The target is a thioredoxin-like protein from Tenacibaculum.

Target sequence: MNKSKNHYLGVREYIWILFCFTFLIGCSKRNETDFSKKALQDILVTKAGDSIKVEDVFALNTDKKLVFNIWASWCKDCLNSIPKNNTLMREYSDFHYINISIDKNYMEWSKALHKYDVFGDHYYLPSGWDGDFSEFLQLDWIPRYLIVNEDKTIEVFDCTRLKENVLDNTLKN

Starting nanobody, numbered sequentially along the chain: QVQLQESGGGLVQAGGSLRLSCAASGNISSGGVIGWYRQAPGKEREFVAAIFPMDITDYADSVKGRFTISRDNAKNTVYLQMNSLKPEDTAVYYCASLDRDYWGQGTQVTVSS

The predicted pose of the binder on its target:
Amino acid sequence: MNKSKNHYLGVREYIWILFCFTFLIGCSKRNETDFSKKALQDILVTKAGDSIKVEDVFALNTDKKLVFNIWASWCKDCLNSIPKNNTLMREYSDFHYINISIDKNYMEWSKALHKYDVFGDHYYLPSGWDGDFSEFLQLDWIPRYLIVNEDKTIEVFDCTRLKENVLDNTLKN
Amino acid sequence: QVQLQESGGGLVQAGGSLRLSCAASGNISSGGVIGWYRQAPGKEREFVAAIFPMDITDYADSVKGRFTISRDNAKNTVYLQMNSLKPEDTAVYYCASLDRDYWGQGTQVTVSS
């Protein structure tokens, strides 16, 4: 029904070329240093089925930097990362590790936690891709890692791999 | 000790509606989240819906948009409003705690074409 008319073909392709050109030169590193109020007010569900705000995770964990791992049980790259992540996280014990799942429902998340040995604390994010927390992160890929300082400032905003050099550099700072 | 009792099942024509109730006795406060599950003949029991504190609701894809879970704290009861019912919704419906092995006896829902 809505096949574009040939009359607009040149303009439409010109617009696409401009978008492609800007994407080729305009893909900047996103760098946020402070969580928005909306992101902090988003809701997490604990393994016991309690609801807490994202900000409550910071209130519970004040003595170390936090490493967030945004993942899901349907994410093959996330699952493939678990063994290496577990080894690394046990070695780098000066962090608290916070796993936030965007699984499609609580039950799929709960099954995954029984099946996979994922190191750290666990929360489920019911709002998934479209909530205020994910919007703040500009989440478009998982696994996604963040490192957050004890004062809630964001040290590392956008990583897709957890590596020794990232953790080492954060501890030096 | 938590005891769960389902009610509201029955026979209904396709396109119709039913409202299931799960009455809980005992403490179902924080950490005692109640969900709905169903089991059709010859199939494994599957998740349908759950309601968490702060009115956070969760649904299986197969029922999203047609079913609504709600809670009445004064009556200690969780409801499942089922609209636009399909023959595929025919099953025994159970309410259960998510963090415990407490299950109701189940209520039969049969959707005829």

All structures and changes in binding described here are computed predictions, unconfirmed by measurement.

Q: In the binder's CDR2, Phe52 touches target Val45, Gly49 and Tyr106, and Pro53 makes a backbone hydrogen bond to target Ser51. Binder Asp58 touches target Asn105 and hydrogen-bonds to Tyr124 and the Tyr106 backbone. Do Phe52Tyr, Pro53Ala and Asp58Asn together improve predicted binding?

A: Yes, predicted binding goes up, and this variant becomes the baseline. The binder shifts: Tyr52 meets target Val45, Tyr106, Tyr124 and Pro126, Ala53 keeps the Ser51 bond, and Asn58 bonds to Tyr124 and the Pro126 backbone. Binder Val33 and Asp99 reach target Tyr106, while the framework leaves target Met107 and bonds to Asn105 through its Tyr37. A better fit around Tyr124 and Pro126 may explain the gain, but no single mutation can be credited.

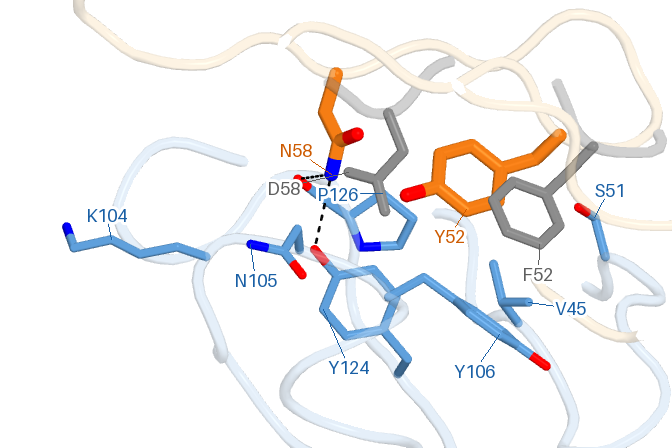
Phe52Tyr and Asp58Asn, with old side chains gray, new ones orange and target residues, including Tyr106, Tyr124 and Pro126, blue. Each close-up shows one of several predicted models, with close polar atoms joined by dashes; the text goes by what most predictions agree on, which may be fewer bonds.

Q: Binder Asn58 hydrogen-bonds to target Tyr124 and the Pro126 backbone. Should the reversal Asn58Asp be avoided?

A: Yes, predicted binding drops sharply, and no reliable bound structure emerges. Asparagine can donate a hydrogen bond to a backbone carbonyl, which aspartate cannot. Since the starting design accommodates aspartate, this need probably belongs to the shifted arrangement.

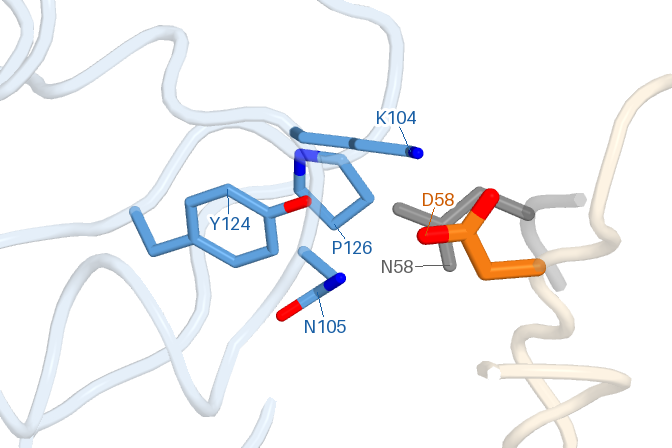
Asn58Asp beside target Asn105, Tyr124 and Pro126.

Q: Binder Ala53 bonds through its backbone to target Ser51, Asp55 has no lasting contact, and Asp99 in CDR3 touches target Tyr106. Would Ala53Ser, Asp55Gly and Asp99Leu be expected to raise or lower binding?

A: Lower it, most likely. Ser53 hydrogen-bonds to the side chain and backbone of Ser51, Leu99 touches target Ala48 instead of Tyr106, and binder Val33 loses target Gly49. The added hydrogen bonding is evidently not enough, though this variant cannot separate the three effects.

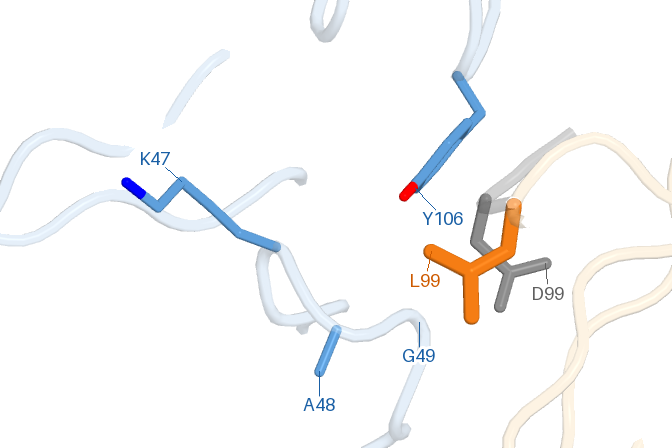
Asp99Leu near target Ala48, Gly49 and Tyr106.

Q: Binder Asn58 bonds to target Tyr124 and Pro126, while Leu98 and Asp99 rest against target Tyr106. What is your best estimate of how Asn58Asp, Leu98Ile and Asp99Leu affect binding?

A: They weaken it greatly, by this estimate, and the binder cannot be placed with confidence. Asn58Asp alone causes a large loss and could account for this one, so little can be learned about Leu98Ile.

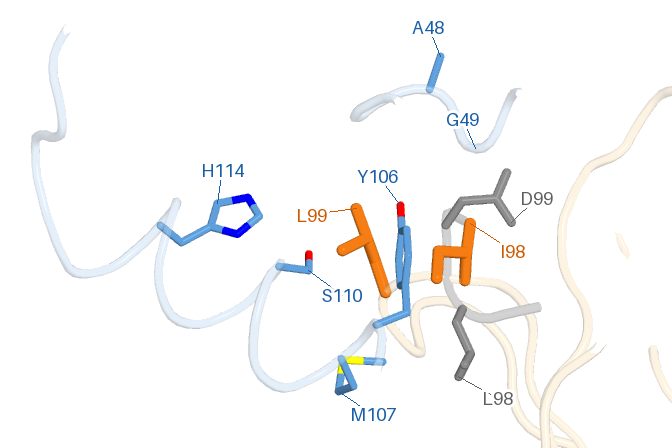
Leu98Ile and Asp99Leu overlaid on the baseline pose, near target Tyr106 and Met107.

Q: Binder Asp99 lies against target Tyr106. Does Asp99Leu alone reduce predicted affinity?

A: Yes, modelled affinity decreases. Leu99 touches target Gly49 and Tyr106, and binder Tyr37 trades its Asn105 bond for contact with target Met107. Binder Val33 also loses Gly49, and binder Tyr52 loses Tyr106. A hydrophobic side chain here may gain local packing at the cost of unsettling the wider interface.

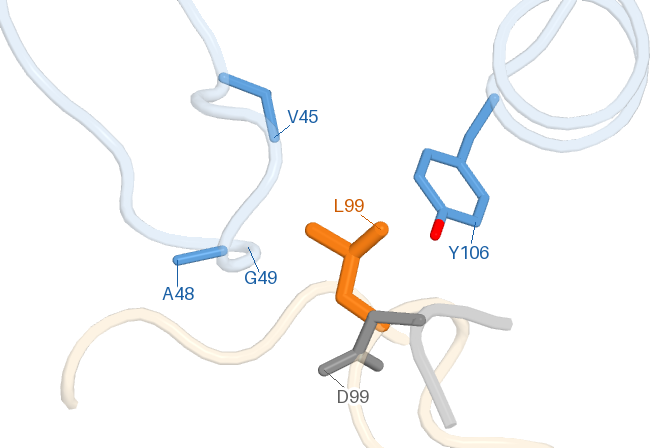
Asp99Leu with target Val45, Gly49 and Tyr106.

Q: Binder Ile56, in CDR2, sits against target Ile43 and Pro126. Does Ile56Asp improve predicted binding?

A: No, the variant is predicted to bind far worse, with no dependable pose. Both target residues are nonpolar, so aspartate probably sacrifices hydrophobic packing and puts a charge where neither can compensate for it.

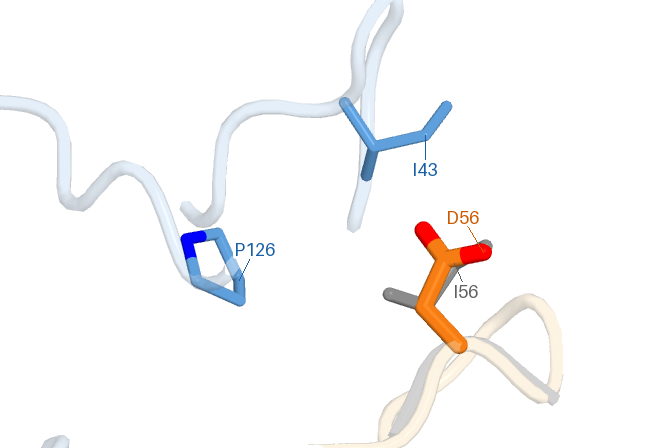
Ile56Asp overlaid on the baseline pose, beside target Ile43 and Pro126.

Q: Binder Val33, in CDR1, touches target Gly49 and Tyr106, Ala53 bonds to target Ser51, and Ile56 meets target Ile43 and Pro126. Should the combination of Val33Ala, Ala53Lys and Ile56Leu be avoided?

A: Yes, computed binding falls steeply, and the complex is too uncertain to assign contacts. Lost packing at 33, a long charged side chain at 53 and altered branching at 56 could each contribute.

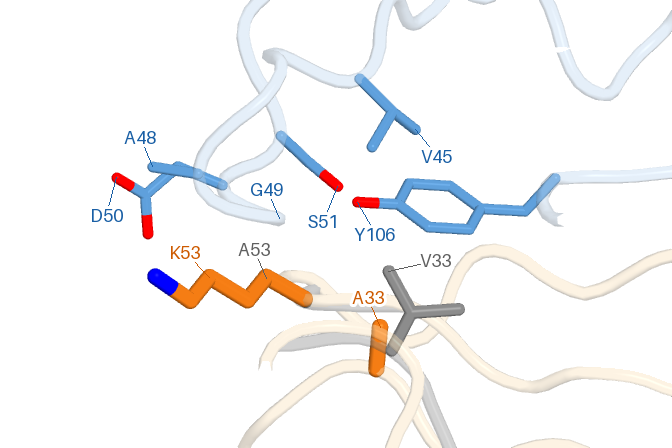
Val33Ala and Ala53Lys overlaid on the baseline pose, near target Gly49, Ser51 and Tyr106.

Q: Binder Asp99 contacts target Tyr106. Relative to the baseline, would Asp99Thr be expected to raise or lower binding?

A: Neither; binding would likely stay about the same, and the baseline keeps aspartate. Thr99 also touches Tyr106, which suggests that the negative charge is dispensable and another small polar residue can serve.

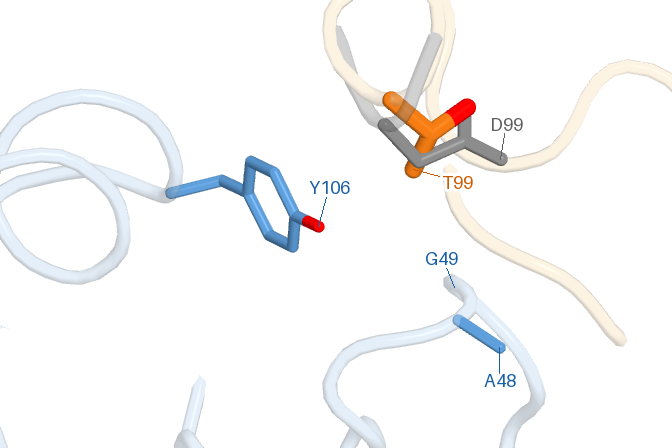
Asp99Thr beside target Ala48, Gly49 and Tyr106.

Q: Binder Leu98, in CDR3, leans on target Tyr106. Would you estimate that Leu98Phe strengthens, weakens or preserves binding?

A: Weakens it, by this estimate. Phe98 keeps Tyr106 and also reaches target Met107, so the contacts do not explain the loss. The rigid ring may fit less comfortably than leucine.

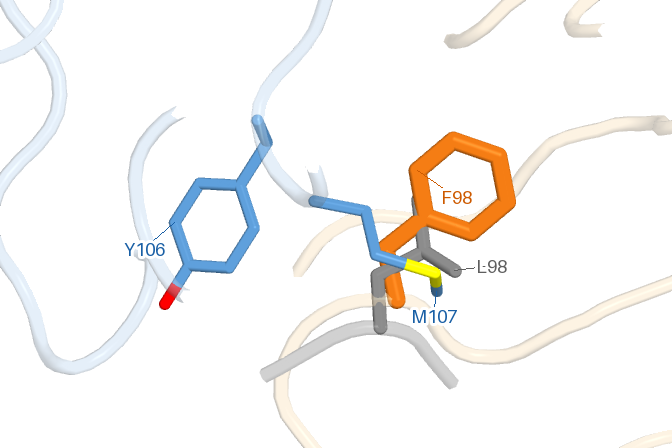
Leu98Phe with target Tyr106 and Met107.

Q: Binder Val33 touches target Gly49 and Tyr106. Does Val33Tyr reduce predicted affinity?

A: Yes, computed affinity declines. Tyr33 retains only Tyr106. Although binder Ile56 gains target Ser127, binder Tyr52 loses Tyr106, and the hydrogen bonds from binder Tyr37 and Ala53 disappear. The large ring plausibly nudges neighbouring residues out of place.

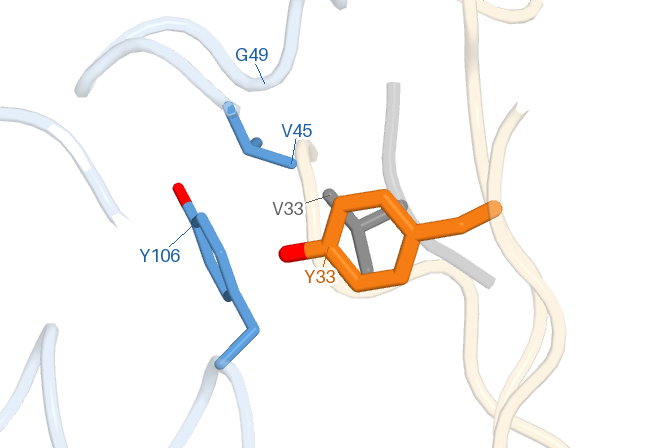
Val33Tyr near target Val45, Gly49 and Tyr106.

Q: Binder Ala53 holds target Ser51 through a backbone hydrogen bond. Is Ala53Ile predicted to make the nanobody bind better?

A: No, predicted binding is much worse. Ile53 keeps the bond and presses against Ser51, while binder Met54 loses its contact with that residue. A bulky branched side chain may crowd this spot, though such modest contact changes hardly explain the size of the drop.

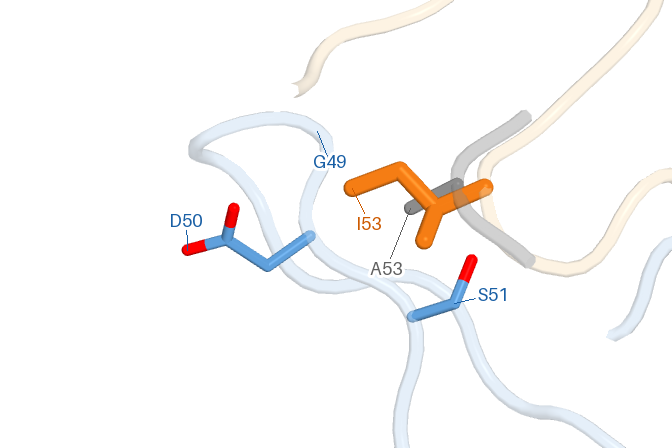
Ala53Ile beside target Gly49, Asp50 and Ser51.

Q: Binder Ala53 bonds to target Ser51, Asn58 bonds to target Tyr124 and Pro126, and Asp99 touches target Tyr106. Should Ala53Tyr, Asn58Arg and Asp99Asn together be avoided?

A: Yes, expected binding drops a long way, and no convincing complex forms in the prediction. Tyrosine may crowd position 53, and arginine may be too long to reproduce the bonds of Asn58, but none of the three mutations is tested alone.

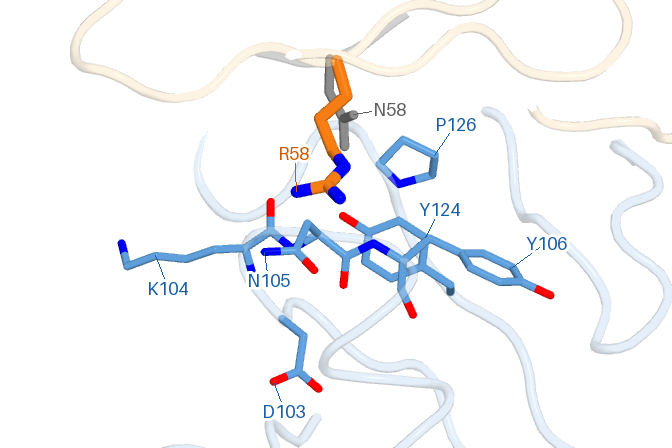
Asn58Arg overlaid on the baseline pose, near target Lys104, Tyr124 and Pro126.

Q: Binder Ile56 rests on target Ile43 and Pro126. Would Ile56Leu alone be expected to raise or lower binding?

A: Lower it, most likely. Leu56 touches the same residues, so its partners offer no explanation. Both side chains are hydrophobic and equal in size, which hints that the branch close to the backbone in isoleucine gives a better fit.

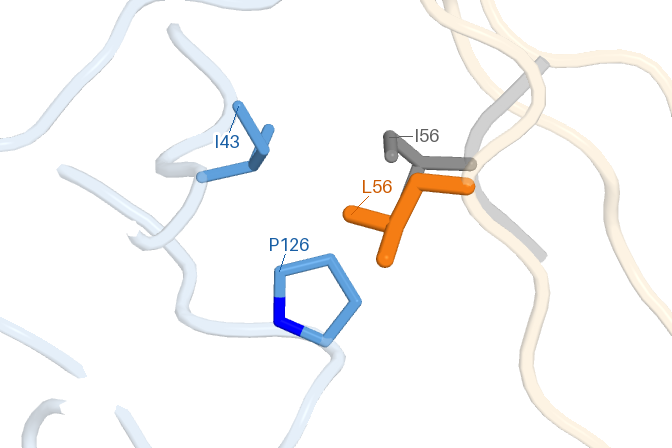
Ile56Leu with target Ile43 and Pro126.

Q: Binder Val33 lies against target Gly49 and Tyr106. By your best estimate, does Val33Ile strengthen, weaken or preserve binding?

A: Strengthens it, by this estimate, and the variant becomes the baseline. Ile33 keeps Tyr106 and reaches target Val45 in place of Gly49, while binder Ile56 gains target Ser127. The hydrogen bonds from binder Tyr37 and Ala53 are lost, as is the contact of binder Met54 with target Ser51. One extra carbon probably improves hydrophobic packing enough to outweigh those losses, without the bulk of tyrosine.

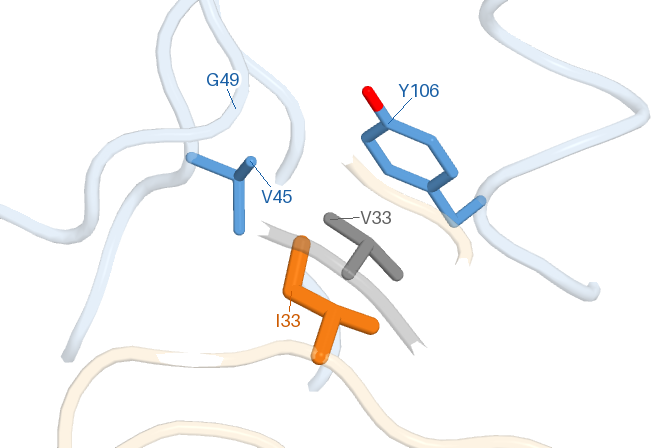
Val33Ile near target Val45, Gly49 and Tyr106.

Q: Binder Tyr52 now hydrogen-bonds to the backbone of target Tyr106 and nestles against Tyr106, Tyr124 and Pro126. Does Tyr52Met reduce predicted affinity?

A: Yes, modelled affinity decreases greatly, leaving no trustworthy pose. Methionine has neither the flat ring nor the hydroxyl, so it probably cannot replace the packing or the hydrogen bond.

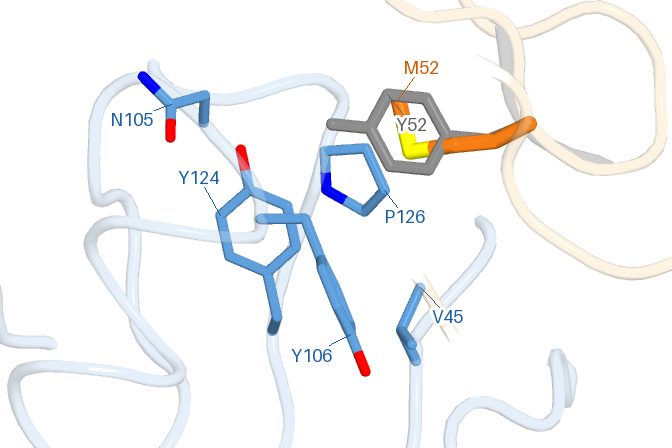
Tyr52Met overlaid on the baseline pose, among target Tyr106, Tyr124 and Pro126.

The best design carries Val33Ile, Phe52Tyr, Pro53Ala and Asp58Asn. It is predicted to bind far better than the starting nanobody, and its interface is modelled with confidence.

Final sequence: QVQLQESGGGLVQAGGSLRLSCAASGNISSGGIIGWYRQAPGKEREFVAAIYAMDITNYADSVKGRFTISRDNAKNTVYLQMNSLKPEDTAVYYCASLDRDYWGQGTQVTVSS

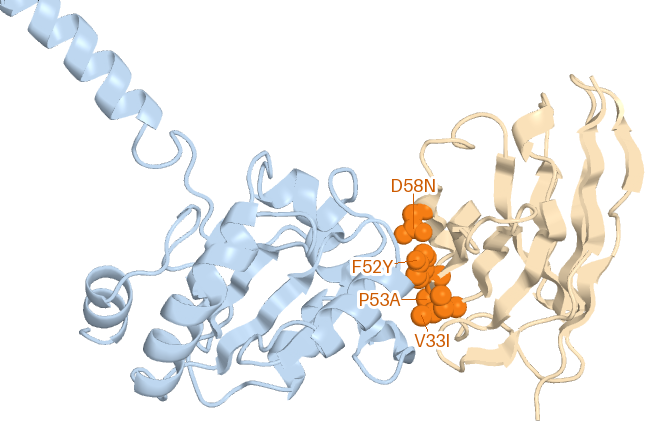
The final complex, with the target pale blue, the binder pale orange and side chains that differ from the start as orange spheres.

The predictions favor a binder that grips this target mainly through CDR2. Position 52 suits tyrosine, which lies against target Tyr106, Tyr124 and Pro126 and bonds to the Tyr106 backbone. Alongside it, position 58 suits the neutral amide of asparagine, bonded to Tyr124 and the Pro126 backbone. Isoleucine is preferred at 56, against target Ile43, Pro126 and Ser127, and at 33, against target Val45 and Tyr106. Binder Leu98 covers target Tyr106 and Met107, with support from binder Met54 on target Ile43 and framework Phe47 on target Asn105.

The predictions also favor a small residue at 53 and a small polar one at 99, although neither makes a steady contact in the final complex. They argue against aspartate at 56 or, in this arrangement, at 58, and against methionine at 52, isoleucine at 53, leucine at 56 or 99, and the aromatic rings tried at 33 and 98. A close match in shape appears to matter more than added bulk or extra contacts.